# A helical minibinder for a phosphohistidine phosphatase

A surface made largely of loops poses an awkward chemical problem. Its hydrophobic side chains offer something to bury, but they lie among charges and backbone polar groups that give up water reluctantly unless they find another partner. The site considered here, on the phosphohistidine phosphatase of Anditalea andensis, is of this kind: an isoleucine-rich N-terminal segment alongside strands and loops from near the C-terminus.

The target sequence is: MFIIQQIMKKLLTILRHGEAQSLDSAPDDFSRPLSAKGRKDILRISNLIKSRNTSFDLLLKSPSKRTVETALLLLDHVSIPKVVIEDSIYESSMENLLQIIKTKSVGTSNALIIGHNPSITSLINYLTNDYHIHVQPGTMVRLEVYVGDWTHITQGSASVLEVIQ

The starting binder, a helical design of 66 residues, is: MEREELAELFDRVRRYLSPRNRRRLERMYAIAQTNPDARKSLMAILEEIAEEAKARERRRNGRPPR

In silico complex, binder last:
Amino acid sequence: MFIIQQIMKKLLTILRHGEAQSLDSAPDDFSRPLSAKGRKDILRISNLIKSRNTSFDLLLKSPSKRTVETALLLLDHVSIPKVVIEDSIYESSMENLLQIIKTKSVGTSNALIIGHNPSITSLINYLTNDYHIHVQPGTMVRLEVYVGDWTHITQGSASVLEVIQ
Amino acid sequence: MEREELAELFDRVRRYLSPRNRRRLERMYAIAQTNPDARKSLMAILEEIAEEAKARERRRNGRPPR
Repeated sequence: MFIIQQIMKKLLTILRHGEAQSLDSAPDDFSRPLSAKGRKDILRISNLIKSRNTSFDLLLKSPSKRTVETALLLLDHVSIPKVVIEDSIYESSMENLLQIIKTKSVGTSNALIIGHNPSITSLINYLTNDYHIHVQPGTMVRLEVYVGDWTHITQGSASVLEVIQ
Repeated sequence: MEREELAELFDRVRRYLSPRNRRRLERMYAIAQTNPDARKSLMAILEEIAEEAKARERRRNGRPPR
């Protein structure tokens, strides 16, 4: 095992769910499904990451319909061995997202989280110290995290590798 | 005092790394200057790298055949 390379490489990918249908077309916010545009956008991203042979060893996601549908489209194209629903990602704070990552990403090297604004935009801003980044629906932000242990993830501890829209 | 230990270990370890990994380590080191959790994390990494380096050096300096 190349321990030096493995220790120094931690990736965190943050995806905002695809565009959802309006509140007028759903019984409540939690149950709003993806719009046609949202589905198309997520399929485009899924095909792109498949063509790059991108892999993730963990998926953390919200239980909302739009997030579940986003994950299902992605998983049709990319195999992820561990998928975890975290109820509190729905209507989360940035601080709660940070705590989820610290505790649930242990033992992984390439984690994906699918969540909601404003908390995921706030999380990206905090981790990168770049408060000009704003995440649109269906935007994937790939980060390199510069800590040896996920429990030590903190302000300014990551840099943006790529933004996929 | 702890900052001196980190700096000495950092200097010792960086010469065993590729330029890309050295740049990553320098980013981690900068974060560690102002964040105690990041400092603890970096110390653990540097100690593991130093042990790997010692092990490799002992293999290179192995005894010749009799």

All structures and binding outcomes here are computer predictions, not measurements. Each mutant is made from the current lead and compared with it, and its mutations are carried forward only if it ranks better.

## The loop between the first two helices

S18D replaces a serine in the binder loop that leads into helix 2. The starting design has no reliable placement on the target, so Ser18 has no contacts to describe. Evaluating S18D suggests better binding, and the mutant becomes the current lead. The binder now takes up a defined position, although Asp18 makes no persistent contact with the target. An aspartate just ahead of a helix can stabilize its first turn, so the benefit may be internal to the binder; the contacts do not explain it.

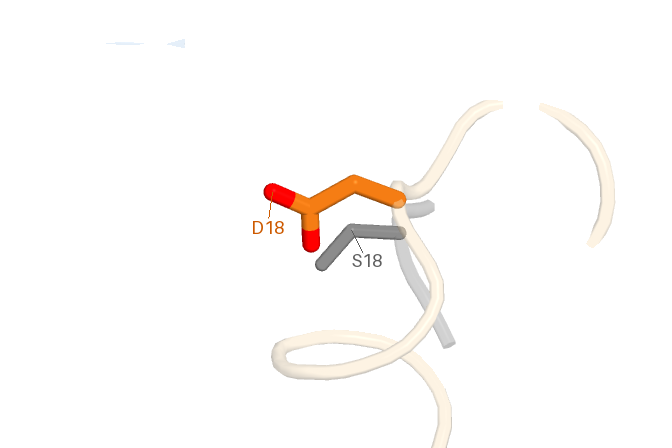
The S18D site, with the old side chain in gray and the new one in orange; target residues, blue in the close-ups, are too distant to appear here. Here and below, any dashes link polar atoms that lie close in one sampled model; some don't hold up in repeat predictions, and the text doesn't count them.

## Helices 2 and 3 and the target's N-terminal segment

A38R puts a long, positively charged side chain on binder helix 3, where Ala38 has no lasting contact with the target. Introduced into this binder, it is predicted to be a severe setback, and it is dropped. The complex no longer has a well-defined arrangement. The position lies near the target loop around His152, and arginine may simply be too large for the space.

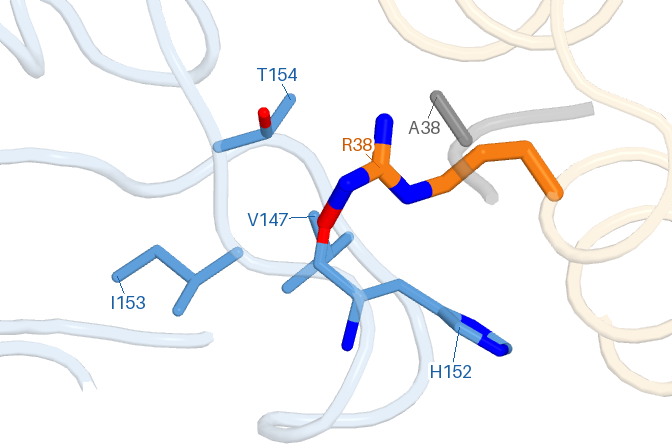
A38R, with target residues Val147, His152, Ile153 and Thr154.

Farther along helix 3, E52Q removes the charge from Glu52, which only grazes target Met1 and Ile3. It leaves the design an equally good binder in the prediction, so the lead is unchanged. Gln52 still brushes Ile3, while binder Glu48 loses its packing against target Ile7. Neither that contact nor the charge at position 52 appears to matter much.

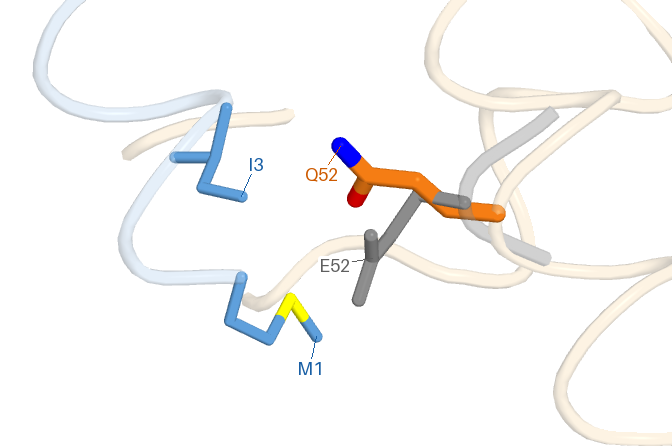
E52Q, beside target Met1 and Ile3.

L17M and L25A change two binder leucines together: Leu17 lightly touches target Ile4, and Leu25, on helix 2, rests against target Met8. Their computed effect on binding is neutral, and they are not kept. Met17 skims target Phe2 and Ile7, and Ala25 just reaches Ile7. Binder Asn21 moves from Met8 to Ile7, joined there by Arg24, while Glu48 and Ile49 lose their packing. The target's N-terminal segment seems able to trade one set of contacts for another at little cost.

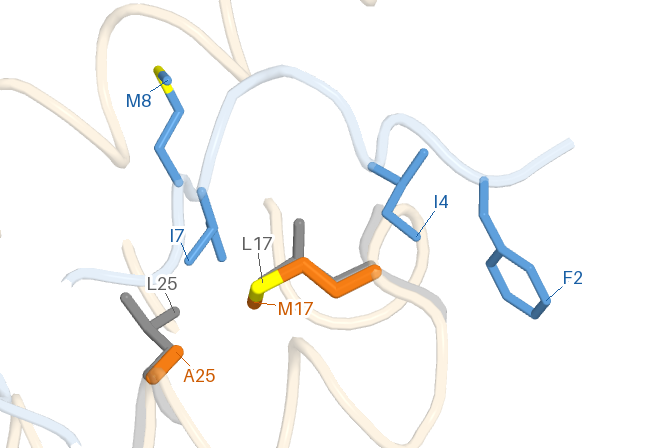
L17M and L25A, with target Phe2, Ile4, Ile7 and Met8.

T34R replaces a helix 2 threonine that does not consistently touch the target. Against the current lead, the predicted outcome is a wash, and threonine stays. Arg34 finds no regular partner either, as one would expect of a position outside the interface.

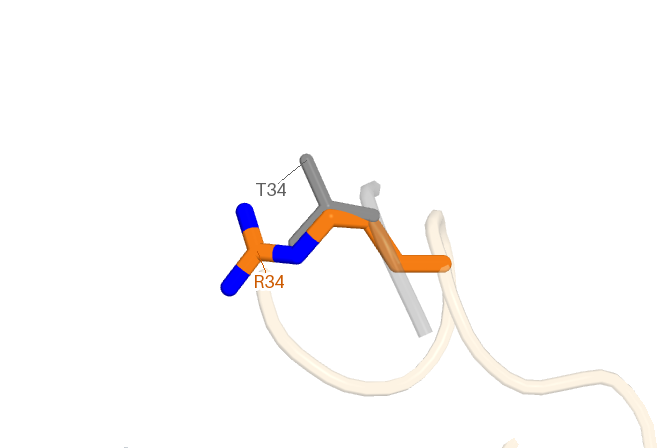
T34R, with no target residue near enough to be drawn.

## The face spanning the His152 loop and the N-terminus

S41A and E52P both fall on helix 3. Binder Ser41 hydrogen bonds to the backbone of target Gly148 and Asp149 and lies against His152, whereas Glu52 has only its glancing contacts. The mutant is predicted to bind less strongly than the current lead and is set aside. It has no dependable binding mode. Alanine lacks the hydrogen-bonding hydroxyl and proline tends to break helices, so either could be responsible.

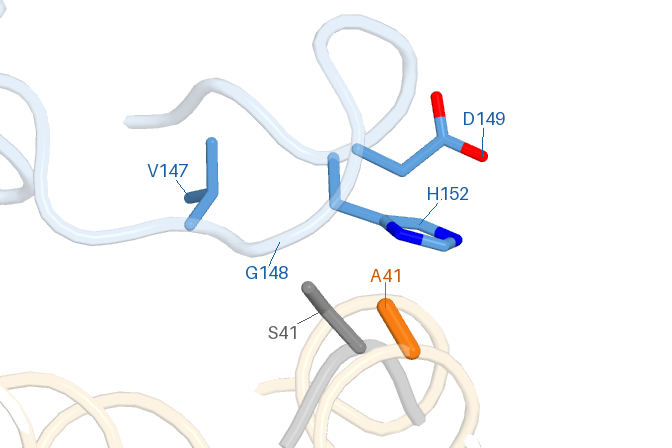
S41A, with target Val147, Gly148, Asp149 and His152.

L25H and D37Y put rings in place of binder Leu25, which contacts target Met8, and Asp37, which sits against target His152. Modelling the pair suggests poorer binding, so neither is retained. The binder's placement becomes uncertain. Histidine may be too polar for the hydrophobic surroundings of position 25, or tyrosine too bulky beside His152, but this mutant cannot separate the two.

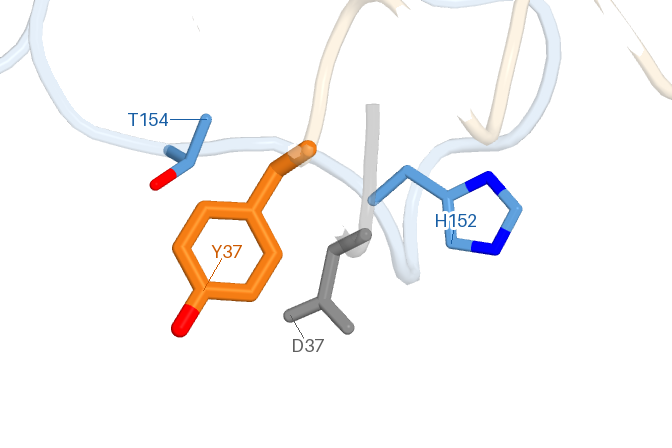
D37Y, near target His152 and Thr154.

I45T puts a smaller, more polar residue on helix 3, where Ile45 touches both target Ile7 and Gly148. In this binder it is a neutral change for predicted binding and is not adopted. Thr45 keeps the contact with Ile7 and gives up Gly148. Threonine is branched like isoleucine and retains a methyl group, which may be all this position needs.

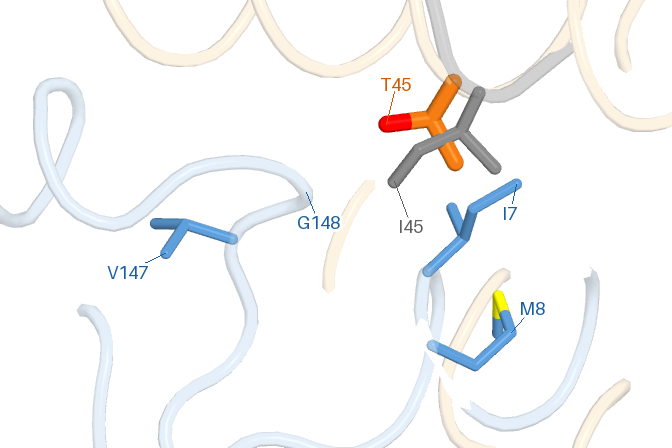
I45T, with target Ile7, Met8, Val147 and Gly148.

N21A and E52G trim binder Asn21, which lies against target Met8, and Glu52, at the fringe near Met1 and Ile3. Together they leave the design a weaker binder by prediction, and the lead stands. No convincing complex emerges. The cause could be lost packing at position 21, a loosening of helix 3 by glycine, or both.

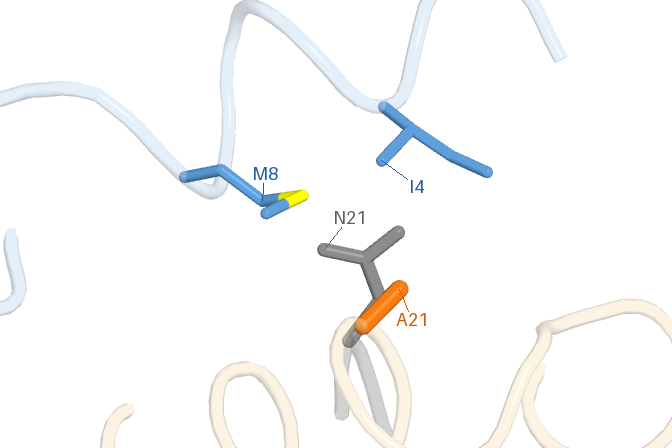
N21A, beside target Ile4 and Met8.

## Helix 2, its preceding loop and the target's strands

I31H changes a binder isoleucine that nestles against target Tyr146 and Ser157. The predicted effect on binding is strongly detrimental, and the mutation is discarded. The binder loses its defined position altogether. Since this is a single change, position 31 is clearly sensitive, probably because a flat, polar imidazole cannot fit where a branched aliphatic side chain does.

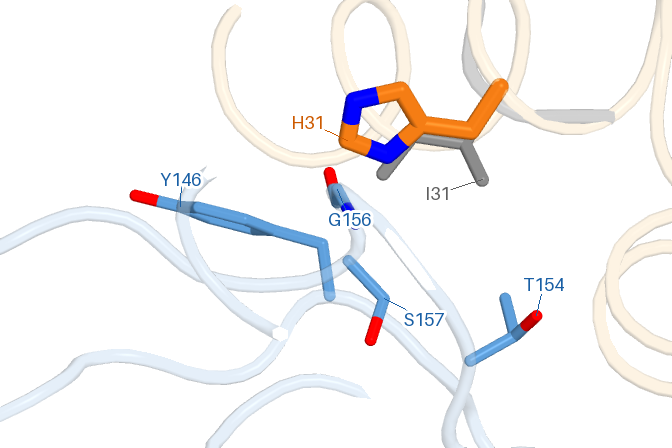
I31H laid onto the earlier design's pose, with target Tyr146, Thr154, Gly156 and Ser157.

L17Y and E52D alter two binder residues that only brush the target, Leu17 at Ile4 and Glu52 at Met1 and Ile3. Relative to the current lead, the computed outcome is a loss, and both are dropped. There is no trustworthy arrangement to inspect, and such faint original contacts explain little. Tyrosine might crowd the loop, or aspartate, a poorer helix former than glutamate or glutamine, might weaken helix 3.

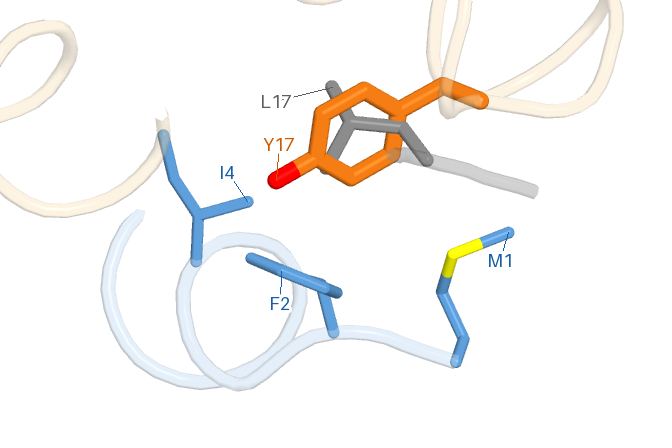
L17Y, with target Met1, Phe2 and Ile4.

R24Y and R27K replace two arginines on helix 2. Binder Arg24 forms a salt bridge with target Glu144, and Arg27 leans on target Tyr146. This mutant is predicted to bind more strongly than the current lead and takes its place.

Lys27 keeps the contact with Tyr146. Tyr24 settles among target Ile7, Lys9, Glu144, Val145 and Tyr146 and hydrogen bonds to the backbone of Lys10 and Val145. The whole binder shifts: its Asn21 and Leu25 move from target Met8 to Ile7, Asn21 bonds to the backbone of target Gln5, and Asn35 loses a hydrogen bond to target Thr154. A ring that buries surface while engaging two strands could well be worth more than a salt bridge. That makes tyrosine the likelier contributor, though neither mutation is tested alone.

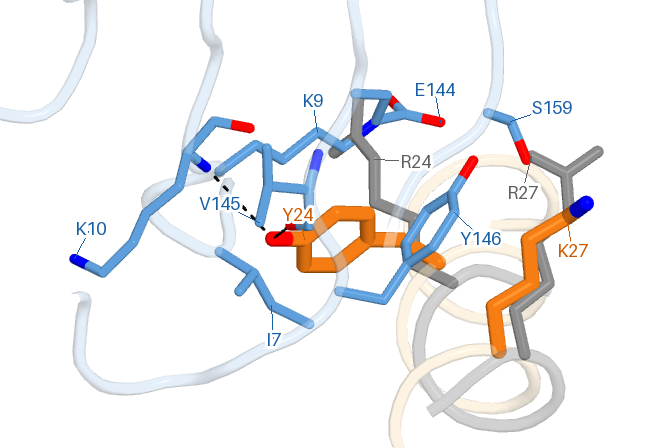
R24Y and R27K, with target residues including Ile7, Lys9, Lys10, Glu144, Val145 and Tyr146.

## Around target His152 and Lys9

A38N changes binder Ala38, which in the shifted complex just touches target His152. The calculation suggests better binding, and A38N joins the lead. Asn38 hydrogen bonds to the backbone of His152, while binder Ser41 loses its hydrogen bond to that residue. A short amide apparently reaches the backbone without the crowding suspected for arginine, although arginine was tried before the binder shifted.

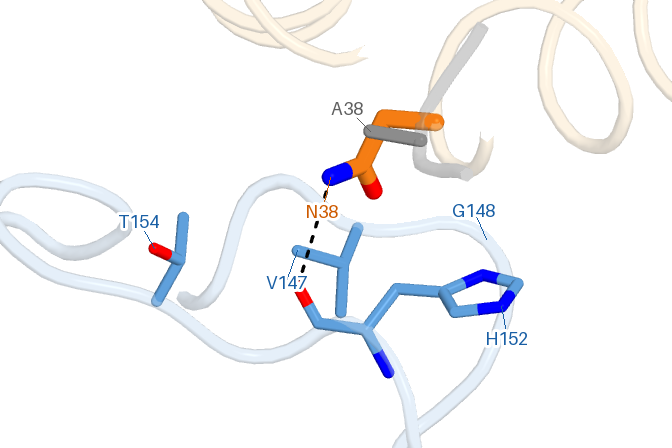
A38N, with target Val147, Gly148, His152 and Thr154.

R20D and S41D add two carboxylates to the binder. Arg20 has only a slight contact with target Lys9, and Ser41 now rests on target Gly148. Introduced together, they are a predicted improvement, and both are carried forward. Asp20 makes a salt bridge with Lys9, and Asp41 hydrogen bonds to target His152 while staying against Gly148.

Binder Arg23 also gains a salt bridge with target Glu144, though it comes close to the like charge of Lys9, and binder Tyr16 and Ile49 lose contacts with target Ile4 and Ile7, respectively. The new polar pairings plausibly outweigh these costs, but the gain cannot be assigned to either aspartate.

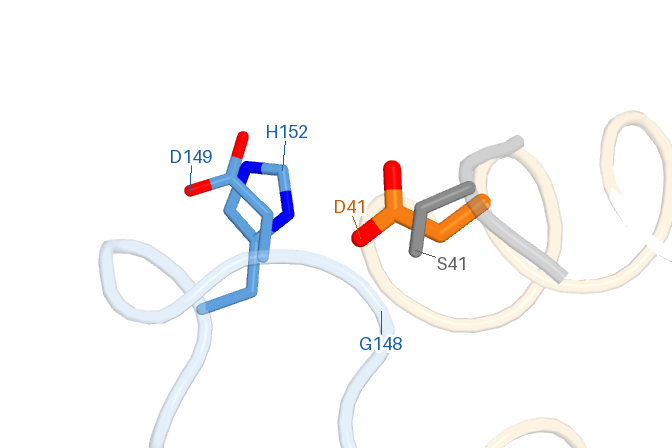
S41D, with target Gly148, Asp149 and His152.

## Side chains facing Ser157 and the N-terminal isoleucines

L25V and I31V each shorten a helix 2 side chain, with Leu25 lying against target Ile7 and Ile31 against target Ser157. They leave predicted binding about as good as before, and the lead is unchanged. Val31 still contacts Ser157, but Val25 scarcely reaches Ile7. Binder Ile49 picks up Ile7, and Asp41 comes away from target Gly148. Set beside the histidine result, this suggests that aliphatic character matters more than exact length at position 31.

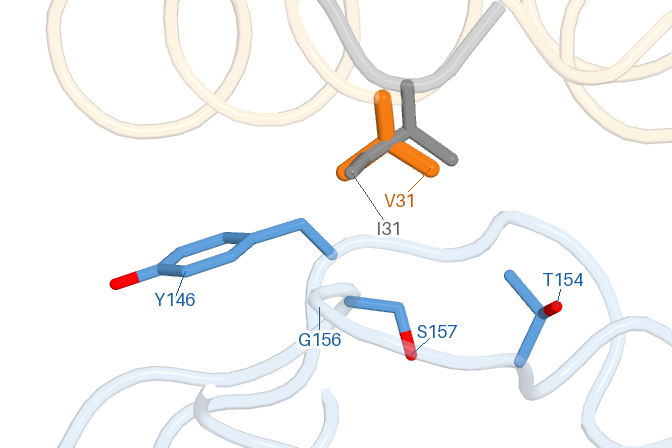
I31V, with target Tyr146, Thr154, Gly156 and Ser157.

M43I and I49L exchange hydrophobic residues on helix 3, where Met43 has no stable target contact and Ile49 meets target Ile4. The modelled effect is neutral, so neither is kept. Ile43 remains out of contact, and Leu49 switches to target Ile7. Binder Tyr16 gains packing with target Met1 and Ile4, while Asp41 leaves Gly148 and approaches the like-charged target Asp149. These small gains and costs may cancel.

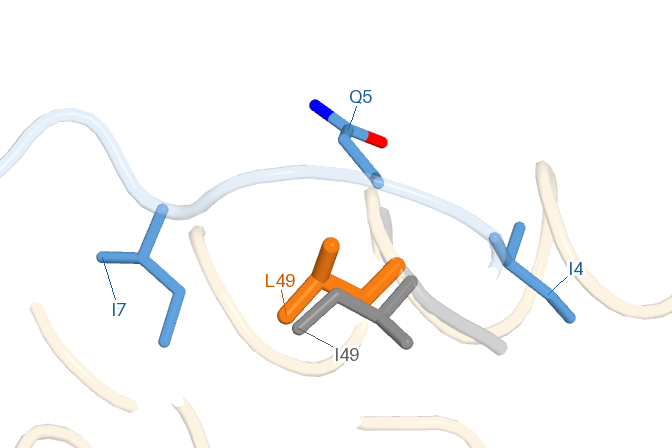
I49L, beside target Ile4, Gln5 and Ile7.

L17V and N21S shrink binder Leu17, now packed against target Ile4, and Asn21, which lies on target Ile7. Compared with the current lead, the prediction is again a wash, and the pair is not adopted. Both new residues contact Ile7, and Ser21 adds a hydrogen bond to its backbone, while binder Asp41 draws near target Asp149. A hydrogen bond to an adaptable loop may do little more than replace one to water.

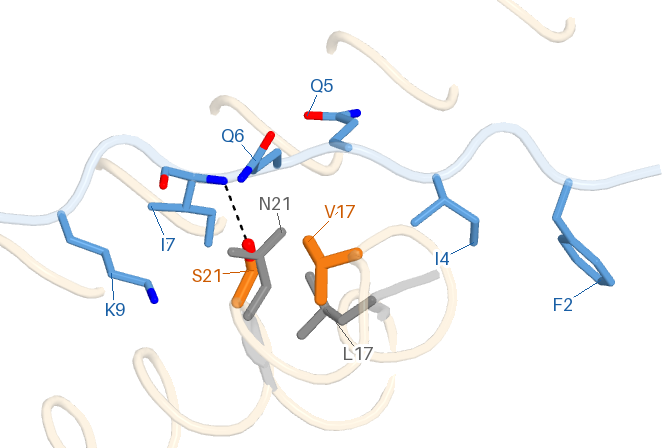
N21S and L17V, with target Phe2, Ile4, Gln5, Gln6, Ile7 and Lys9.

E52Q comes up again in this background, where binder Glu52 grazes target Ile3 and Ile4. The mutant is expected to bind about as strongly as the current lead, which stays. Gln52 now hydrogen bonds to target Gln5, but a bond between two flexible side chains at the rim probably contributes little.

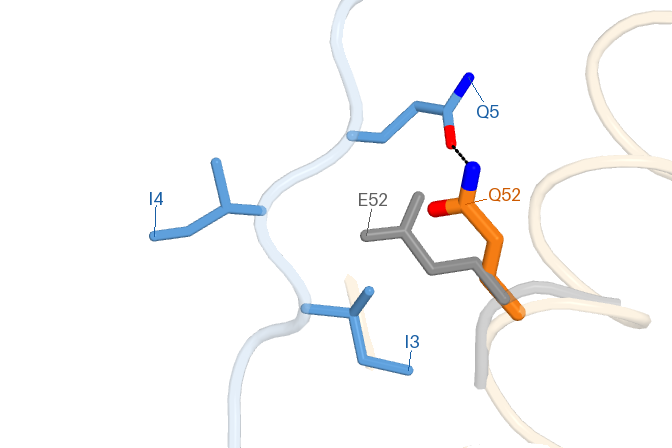
E52Q, with target Ile3, Ile4 and Gln5.

## The whole interface

The best design carries S18D, R20D, R24Y, R27K, A38N and S41D. Its predicted binding is far better than that of the starting design, and its interface is modelled with confidence.

Its sequence is: MEREELAELFDRVRRYLDPDNRRYLEKMYAIAQTNPDNRKDLMAILEEIAEEAKARERRRNGRPPR

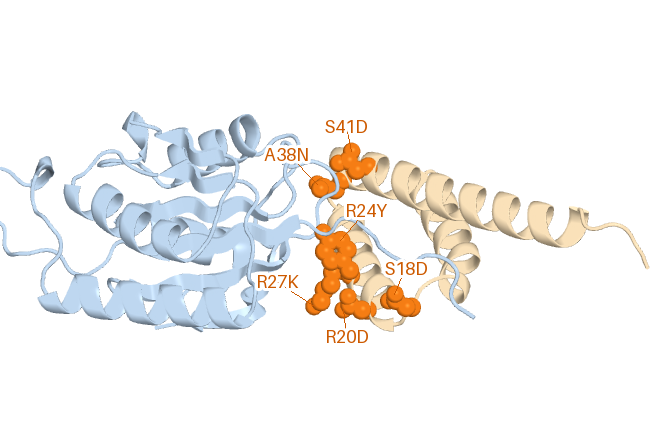
The final complex, with the target in pale blue, the binder in pale orange and the side chains that differ from the start as orange spheres.

The predictions favor a binder that lays helix 2 against the target's strands. At its center is Tyr24, introduced together with Lys27, which packs between target Lys9 and Tyr146 and bonds to the backbone of Lys10 and Val145. Binder Lys27 and Met28 cover Tyr146, with Met28 also reaching Val147, and position 31 is best given a branched aliphatic residue, isoleucine or valine, against target Ser157.

On either side, they favor short polar side chains with specific partners. Binder Asn38 engages the backbone of target His152, and Asp20 and Asp41, favored as a pair, meet target Lys9 and His152, with binder Arg23 pairing with Glu144. Asp18 helps without a steady contact of its own. The target's N-terminal isoleucines receive mostly hydrophobic cover from binder positions 16, 17, 25 and 49, but modest substitutions in this region tend to rearrange contacts without improving predicted binding.

The clearest things to avoid are arginine at binder position 38 and histidine at 31. With less certainty, because they occur only in paired mutations, the predictions also disfavor rings at 17, 25 and 37, alanine at 21 and 41, and poor helix formers at 52.